Nanobody replacements against an HTH HARE-type domain-containing protein

The target is a bacterial HTH HARE-type domain-containing protein, possibly a single domain of it: MPSLQYLIDSMCANFTAQALYALVLEVVADGPRSLRDIARKVAERDPSLDLGSARQLAEAAVEALGKKGEVRVQGGVVYGARVRKEGVGLR

Starting nanobody, numbered sequentially along the chain: DVQLQASGGGSVQAGGSLRLSCVASQNIPNFLIVGWYRQVPGSQRERVALIIAAKPTYAGSVEGRFTISRDNAKNSIYLQMNNLKPEDSAVYYCRAGFLGAYWGQGTQVTVSS

This is the structural model for those sequences.
Amino acid sequence: MPSLQYLIDSMCANFTAQALYALVLEVVADGPRSLRDIARKVAERDPSLDLGSARQLAEAAVEALGKKGEVRVQGGVVYGARVRKEGVGLR
Amino acid sequence: DVQLQASGGGSVQAGGSLRLSCVASQNIPNFLIVGWYRQVPGSQRERVALIIAAKPTYAGSVEGRFTISRDNAKNSIYLQMNNLKPEDSAVYYCRAGFLGAYWGQGTQVTVSS
């Protein structure tokens, strides 16, 4: 049985990840962006992060969002999947 | 609301070791980013070590000497500091989260020549 501790850990991790994912999706909604551009937006939103750390966060978020079908990566450029058509309200 | 409490600081001579601990008041979730910063008076906090999506990274000045780790079952983040140098003297703060990061109160590390 998962402990209450485990359930709380899962919720908090998702909360932090949701904020990062929302930022990435917001950035690519204006058009395709490189990982460097996304990392700069991450660093702008959290000035305590150096650019290398922001890049690492951006990479992790793009990978996770790609597995969920929310973004695509082609030629080093990150695209929002919403552009292809729905993702809206669908599942 | 999460509160972080750092401990394990102290005074050591150069070449010595210390282990810092940071315990959350509630369960530390698998935040995408946790880690340690340090600050000397009159300067901004600087990154020492972070775990981002399970991958540790280090400031160049501490790489090879410091090791960051986490234990989610104990709600804890650790910093093992070996071969300490006087320039490592600072208040060390633990951090968790992004955009609304939670910060510890700090623990003083003092390294004598």

All structures and binding outcomes here are computed predictions, and none has been measured.

1. The first round makes the replacement T57N in the binder's CDR2, and predicted binding is improved. The threonine only grazes target Q56, whereas the asparagine forms a hydrogen bond with it. An amide reaches farther than the threonine hydroxyl and can both donate and accept, which probably suits the amide of Q56. N57 is carried forward in the running best.

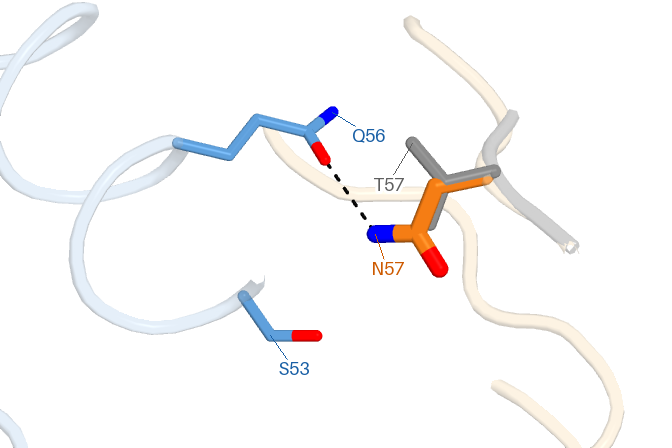
T57N beside target S53 and Q56, with the old binder laid onto the new pose, the old side chain gray, the new one orange and target residues blue. These views use one predicted model apiece and draw its polar contacts as dashes; the text follows the consensus of the predictions, so the two can differ.

2. I52N in CDR2 and F98D in CDR3 together give a large predicted loss. Binder I52 lies against target S53, Q56 and L57, while binder F98 sits among target L20, L23, V42, D46, L49 and L57. The variant cannot be placed with confidence. Both replacements put polar groups on largely nonpolar surface, and the aspartate might also repel target D46, but their effects cannot be separated.

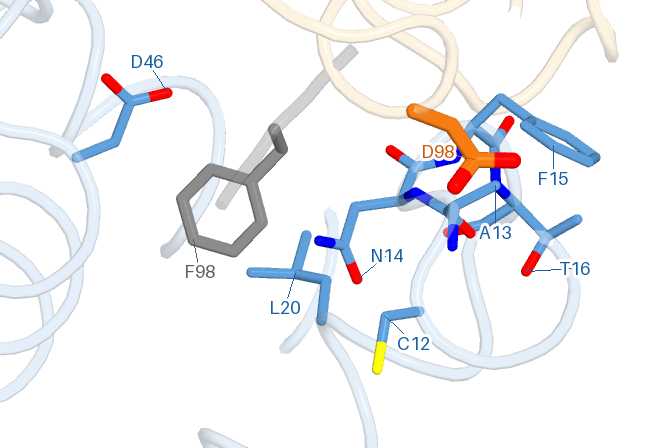
F98D near target T16, L20 and D46, with the variant laid onto the earlier pose.

3. With F98L and G100S, both in CDR3, predicted binding is essentially unchanged. Of the phenylalanine's contacts, the leucine keeps only target L20, while neighboring binder L99 gains target A19. Position 100 has no lasting contact as either glycine or serine. The added packing may offset the smaller side chain, suggesting that the aromatic ring is not indispensable. The running best keeps F98 and G100.

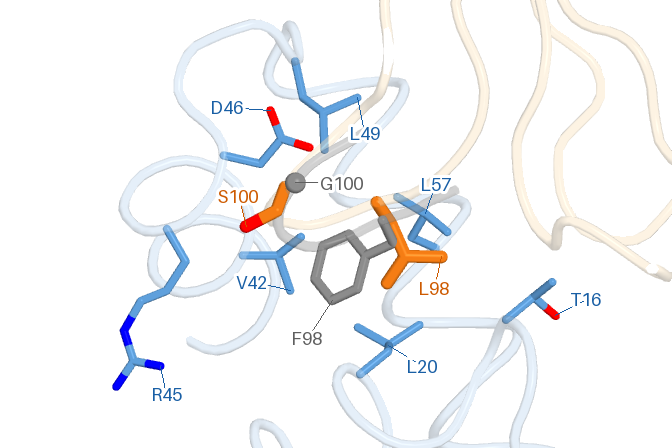
F98L and G100S with target L20, V42, D46, L49 and L57.

4. Pairing N30S in CDR1 with L50Q in CDR2 scores far below the running best. The serine gains contact with target A13, and the glutamine hydrogen-bonds to target S53, which the leucine only brushed. Binder N57 also packs against target Q56. However, binder Y37 loses its bond to the target S48 backbone, binder R47 its packing on target D50, and the binder I52 backbone its bond to target Q56. The new contacts seem to cost more than they supply.

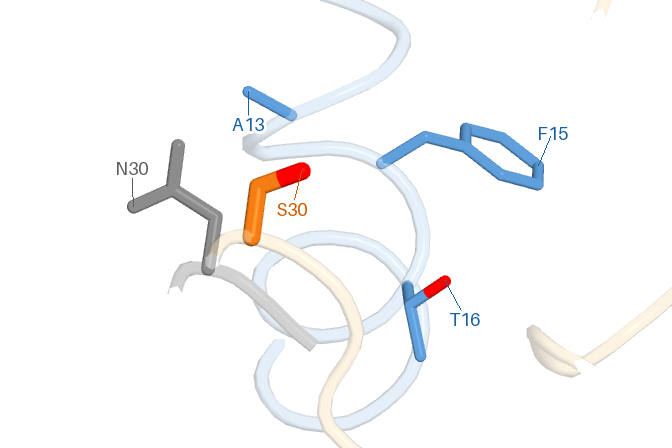
N30S beside target A13, F15 and T16.

5. G97H in CDR3 sharply reduces predicted binding. The glycine makes no steady contact with the target, yet the histidine variant has no reliable pose. Position 97 lies between binder R95 and F98, both of which engage the target, so a bulky side chain may crowd the interface or disturb a loop shape that glycine permits.

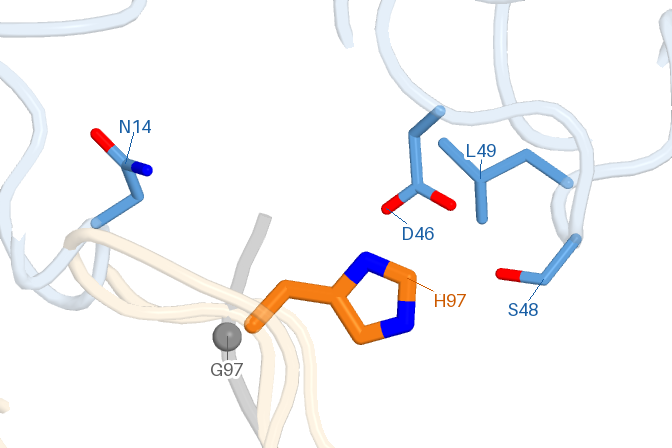
G97H near target D46, S48 and L49, with the variant laid onto the earlier pose.

6. The combination of I33R in CDR1 and I52V in CDR2 brings a large predicted loss. Binder I33 lightly touches target L49 and L57, and binder I52 covers target S53, Q56 and L57. No dependable pose emerges for the variant. A long, charged arginine beside the target's leucines is the likelier difficulty, since valine stays nonpolar, though this round does not test either alone.

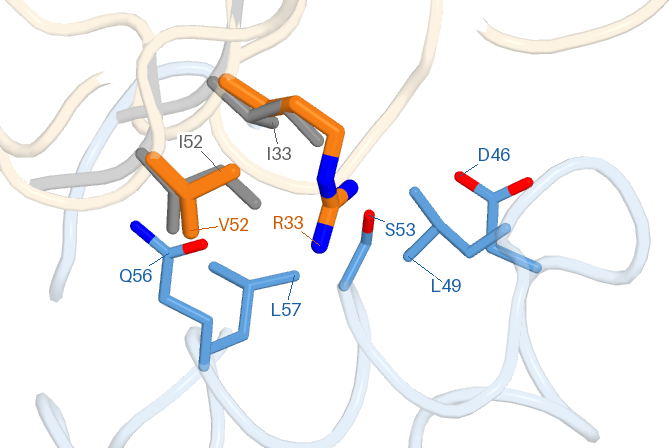
I33R and I52V near target L49, S53, Q56 and L57, with the variant laid onto the earlier pose.

7. R95Y and F98I, both in CDR3, score well below the running best. Binder R95 forms a salt bridge with target D46, hydrogen-bonds to target S48 and rests on target L49. Tyrosine cannot supply that positive charge, and isoleucine at 98 is smaller than the ring it replaces. The variant's placement is uncertain, so the lost salt bridge is only a plausible cause.

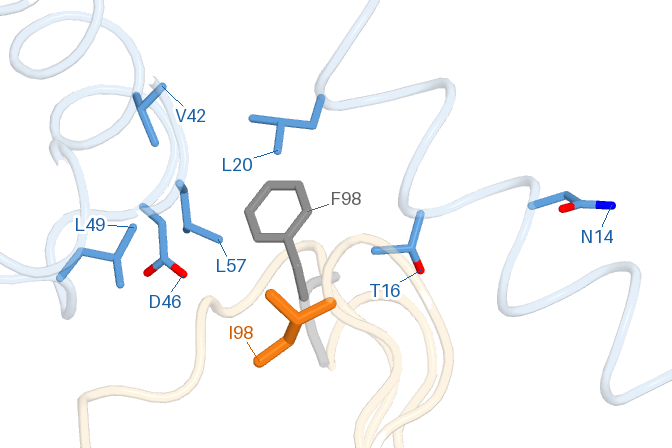
F98I with target L20, V42, D46, L49 and L57.

8. After N57S in CDR2, predicted binding is reduced. Serine still hydrogen-bonds to target Q56, but the bond from the binder I52 backbone to that residue disappears. The longer asparagine may hold CDR2 at a spacing that lets side chain and backbone engage together. The running best retains N57.

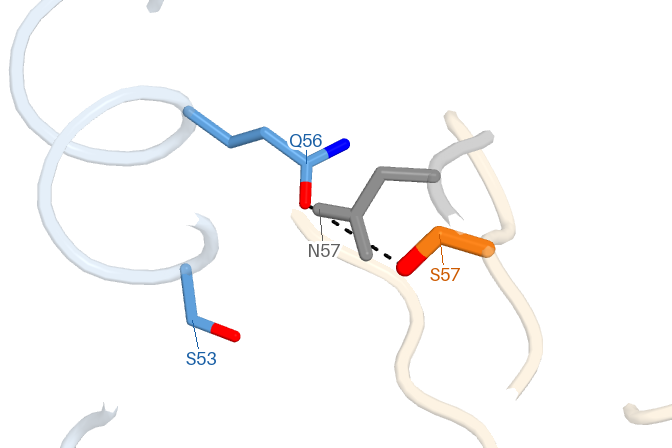
N57S beside target S53 and Q56.

9. This round combines N30F in CDR1 with I52T in CDR2, for a large predicted loss. Like the asparagine before it, binder F30 finds no steady partner. Binder T52 hydrogen-bonds to target Q56 and packs on Q56 and L57, but no longer on S53. Binder L99 gains packing on target D46, while binder R95 loses target L49 and the binder K55 backbone loses its bond to target Q56. Added polarity at 52 may unsettle CDR2, although N30F could also contribute.

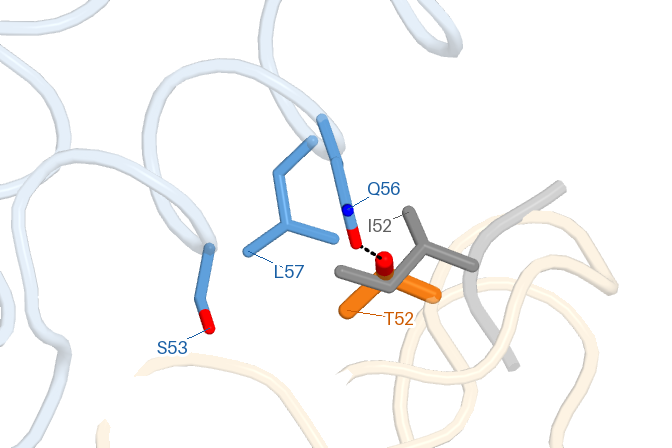
I52T with target S53, Q56 and L57.

10. With N57D in CDR2 and A101G in CDR3, predicted binding is greatly reduced. The aspartate only skims target Q56, and the backbones of binder I52 and K55 lose their bonds to it. Binder R47 also stops packing on target D50. Position 101 remains without steady contact, though binder F98 gains target A19 and the binder G100 backbone bonds to target D46. Aspartate lacks asparagine's donor group, which may matter here, but the glycine could also loosen CDR3.

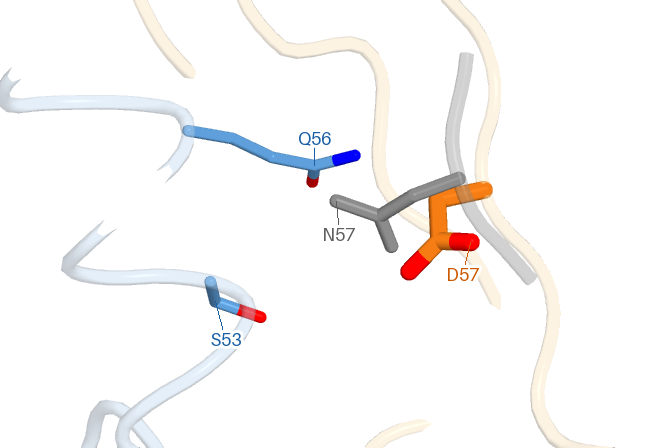
N57D beside target S53 and Q56.

11. N57T in CDR2 together with F98V in CDR3 scores below the running best. Returning to threonine gives up the side-chain bond to target Q56, and the pose shifts. Binder V98 touches only target T16 and L20, while binder L99 picks up target A19, L20 and L23. The backbone bonds from binder I52 and K55 to target Q56 go, as does binder R47's packing on target D50. Undoing the first round's gain could explain the loss, leaving the valine's share unclear.

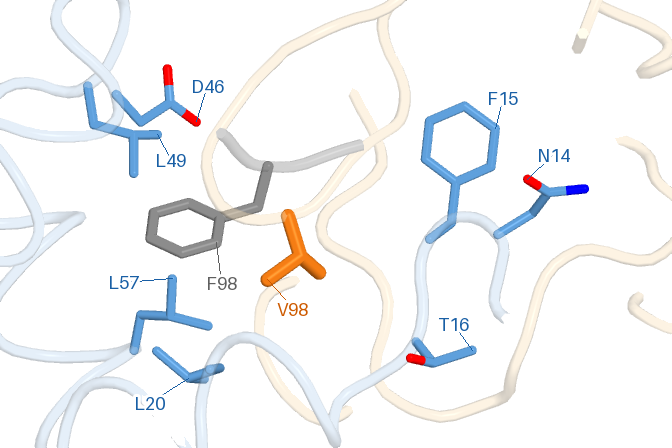
F98V with target T16, L20, D46, L49 and L57.

12. N30H in CDR1 leaves predicted binding about level. The histidine packs against target A13, where the asparagine has no stable contact in the running best. Touching a small alanine at the apparent edge of the site seems to add little, and the replacement is not kept.

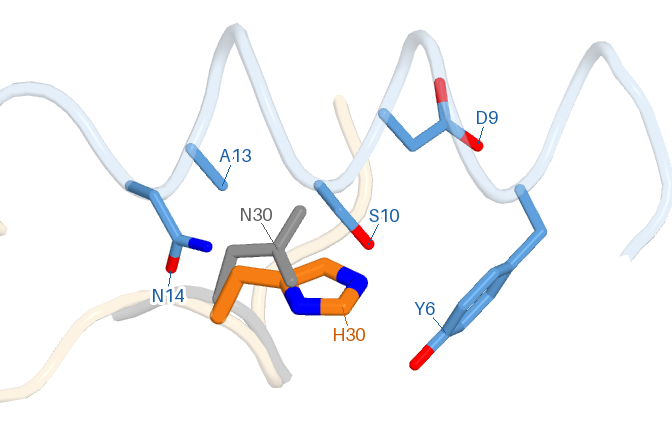
N30H near target S10, A13 and N14, with the old binder laid onto the new pose.

13. For L50G in CDR2 with F98R in CDR3, the result is a large predicted loss. The glycine removes a side chain that lightly touches target L49 and S53, and the arginine brings charge to the position facing the target's leucines and V42. With no trustworthy pose for the variant, either replacement could be responsible.

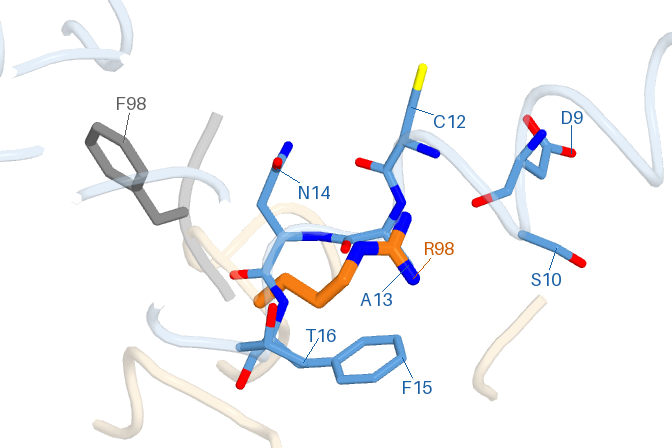
F98R near target A13, N14, F15 and T16, with the variant laid onto the earlier pose.

14. I52Q in CDR2 and A101K in CDR3 score far below the running best. Binder A101 has no regular contact to lose, but binder I52 packs on the target helix bearing S53, Q56 and L57. The variant yields no convincing pose. A longer, polar glutamine may fit that surface poorly, in keeping with the asparagine and threonine variants, although each came with a second replacement.

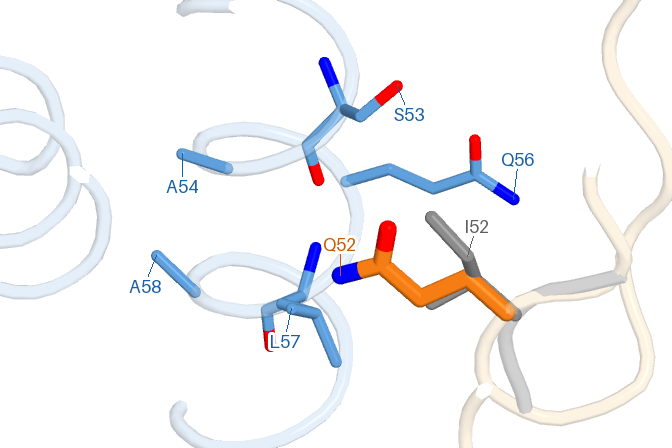
I52Q near target S53, Q56 and L57, with the variant laid onto the earlier pose.

15. When L32R in CDR1 joins L50M in CDR2, predicted binding is strongly reduced. Binder L32 packs against target L57, whereas the arginine merely brushes target Y21. The methionine keeps the same faint contacts with target L49 and S53 as the leucine it replaces. The visible change points to lost hydrophobic packing at 32, without clearing the methionine.

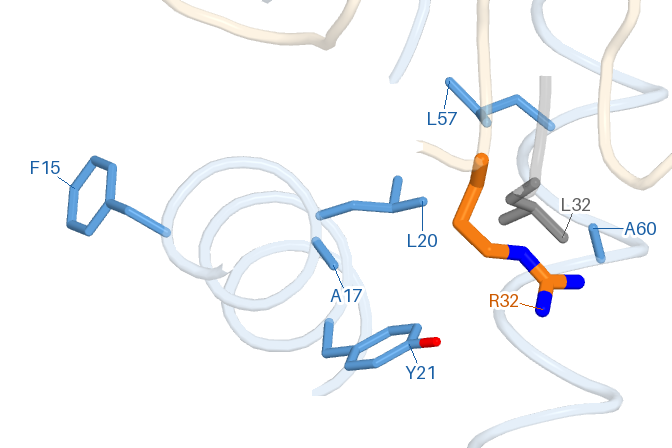
L32R with target A17, L20, Y21 and L57.

16. L50G in CDR2, now on its own, produces a large predicted loss. Binder L50 makes only marginal contact with target L49 and S53, yet without it no pose is credible. Those contacts do not explain so large an effect; the leucine may support the binder's own surface. This replacement could account for round 13, which therefore says little about F98R.

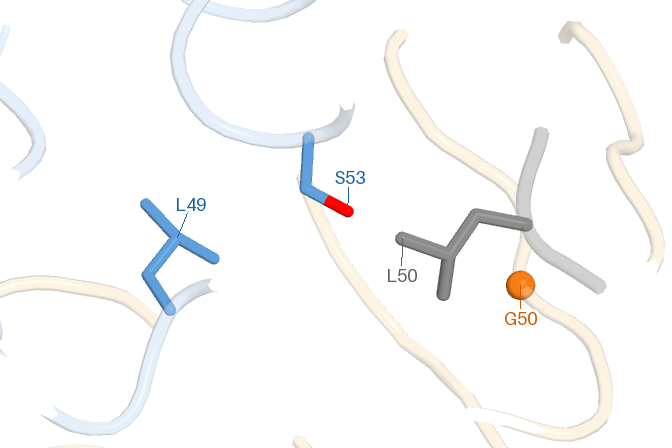
L50G beside target L49 and S53.

17. L32A in CDR1 plus K55T in CDR2 scores far below the running best. The alanine only grazes target T16, A17, L20 and L57, apparently too short to pack as leucine does. Binder T55 lacks the lysine's backbone bond to target Q56. The binder I52 backbone loses its bond there too, and binder R47 loses its packing on target D50. Both CDRs give up contacts, so the loss cannot be assigned to one.

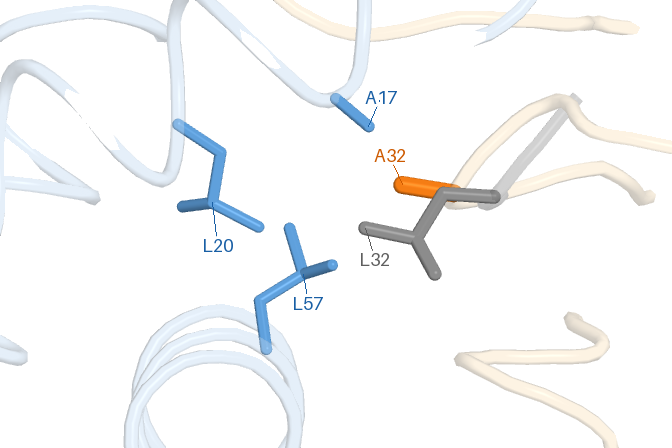
L32A with target A17, L20 and L57, with the old binder laid onto the new pose.

18. With G97M and F98N in CDR3, predicted binding is much reduced. The variant has no well-defined pose. Methionine adds bulk where histidine was already unfavorable, and asparagine replaces a broad hydrophobic contact with a small polar group. Either could plausibly dislodge the loop.

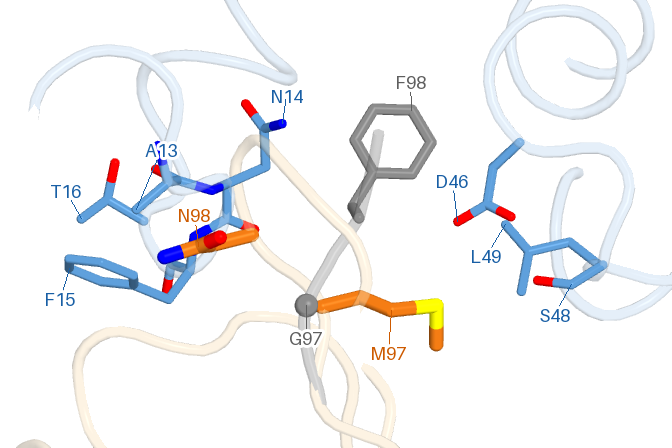
G97M and F98N near target T16, D46, S48 and L49, with the variant laid onto the earlier pose.

19. I33V in CDR1 and I52V in CDR2 together give a predicted gain. Binder V33 packs against target L57, which the isoleucine only grazed. Binder V52 gives up target S53 but keeps its packing on Q56 and L57 and its backbone bond to Q56. Binder R95 loses packing on target L49, and binder F98 on target L20. Slightly smaller nonpolar side chains may let the target helix sit closer, though neither earns the credit alone. The result also points to I33R as the problem in round 6. Both valines enter the running best.

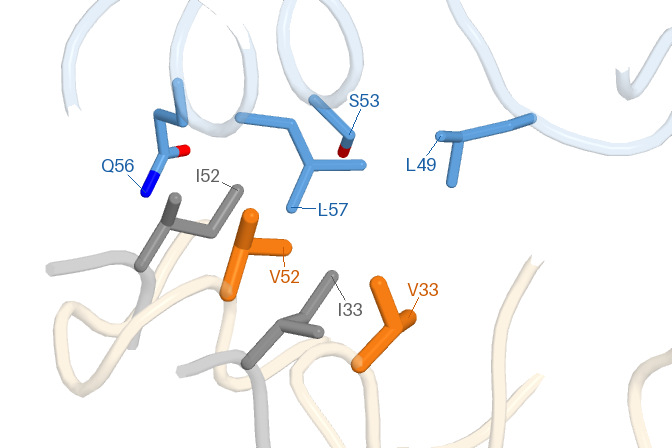
I33V and I52V with target L49, S53, Q56 and L57.

The best design overall carries I33V, I52V and T57N. Its predicted binding is greatly improved over the start, and its modelled interface is of moderate confidence.

Final sequence: DVQLQASGGGSVQAGGSLRLSCVASQNIPNFLVVGWYRQVPGSQRERVALIVAAKPNYAGSVEGRFTISRDNAKNSIYLQMNNLKPEDSAVYYCRAGFLGAYWGQGTQVTVSS

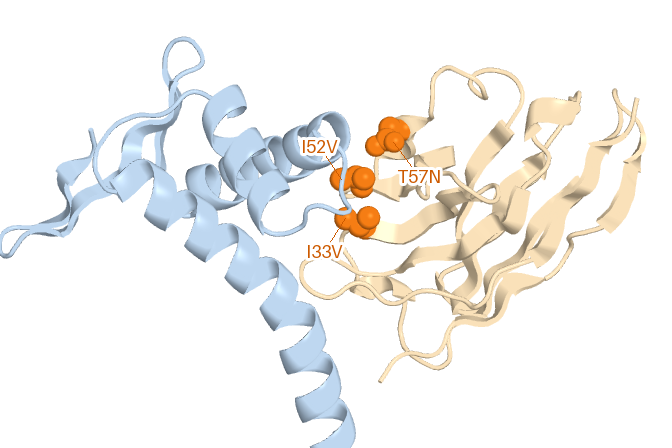
The whole final complex, with the target pale blue, the binder pale orange and the side chains that differ from the start as orange spheres.

For this target, the predictions favor compact hydrophobic side chains around its L57: leucine at binder position 32 and valines at 33 and 52. They also favor a sizeable nonpolar residue at binder 98, where phenylalanine contacts target T16, V42, D46, L49 and L57, and where leucine was tolerated alongside G100S.

The favored polar contacts center on target Q56 and the loop from D46 to D50. A neutral amide at binder 57 bonds to target S53 and Q56, supported by backbone bonds from binder V52 and K55 to Q56. Binder R95 and R47 supply positive charges for target D46 and D50, respectively. Binder Y37 bonds to the target S48 backbone, and binder L99 rests on target R45 while its backbone bonds to target D46. R47, Y37 and L99 were never varied, so their value is inferred from the modelled structure.

The predictions argue against adding bulk at binder G97, stripping the side chain from binder L50, or shortening binder N57 to serine or threonine. They also disfavor charged or polar residues at binder 32, 33, 52 and 98, although that evidence comes from paired replacements. A new contact at binder 30 appears to offer little, and a new hydrogen bond is unpromising when established ones are lost with it.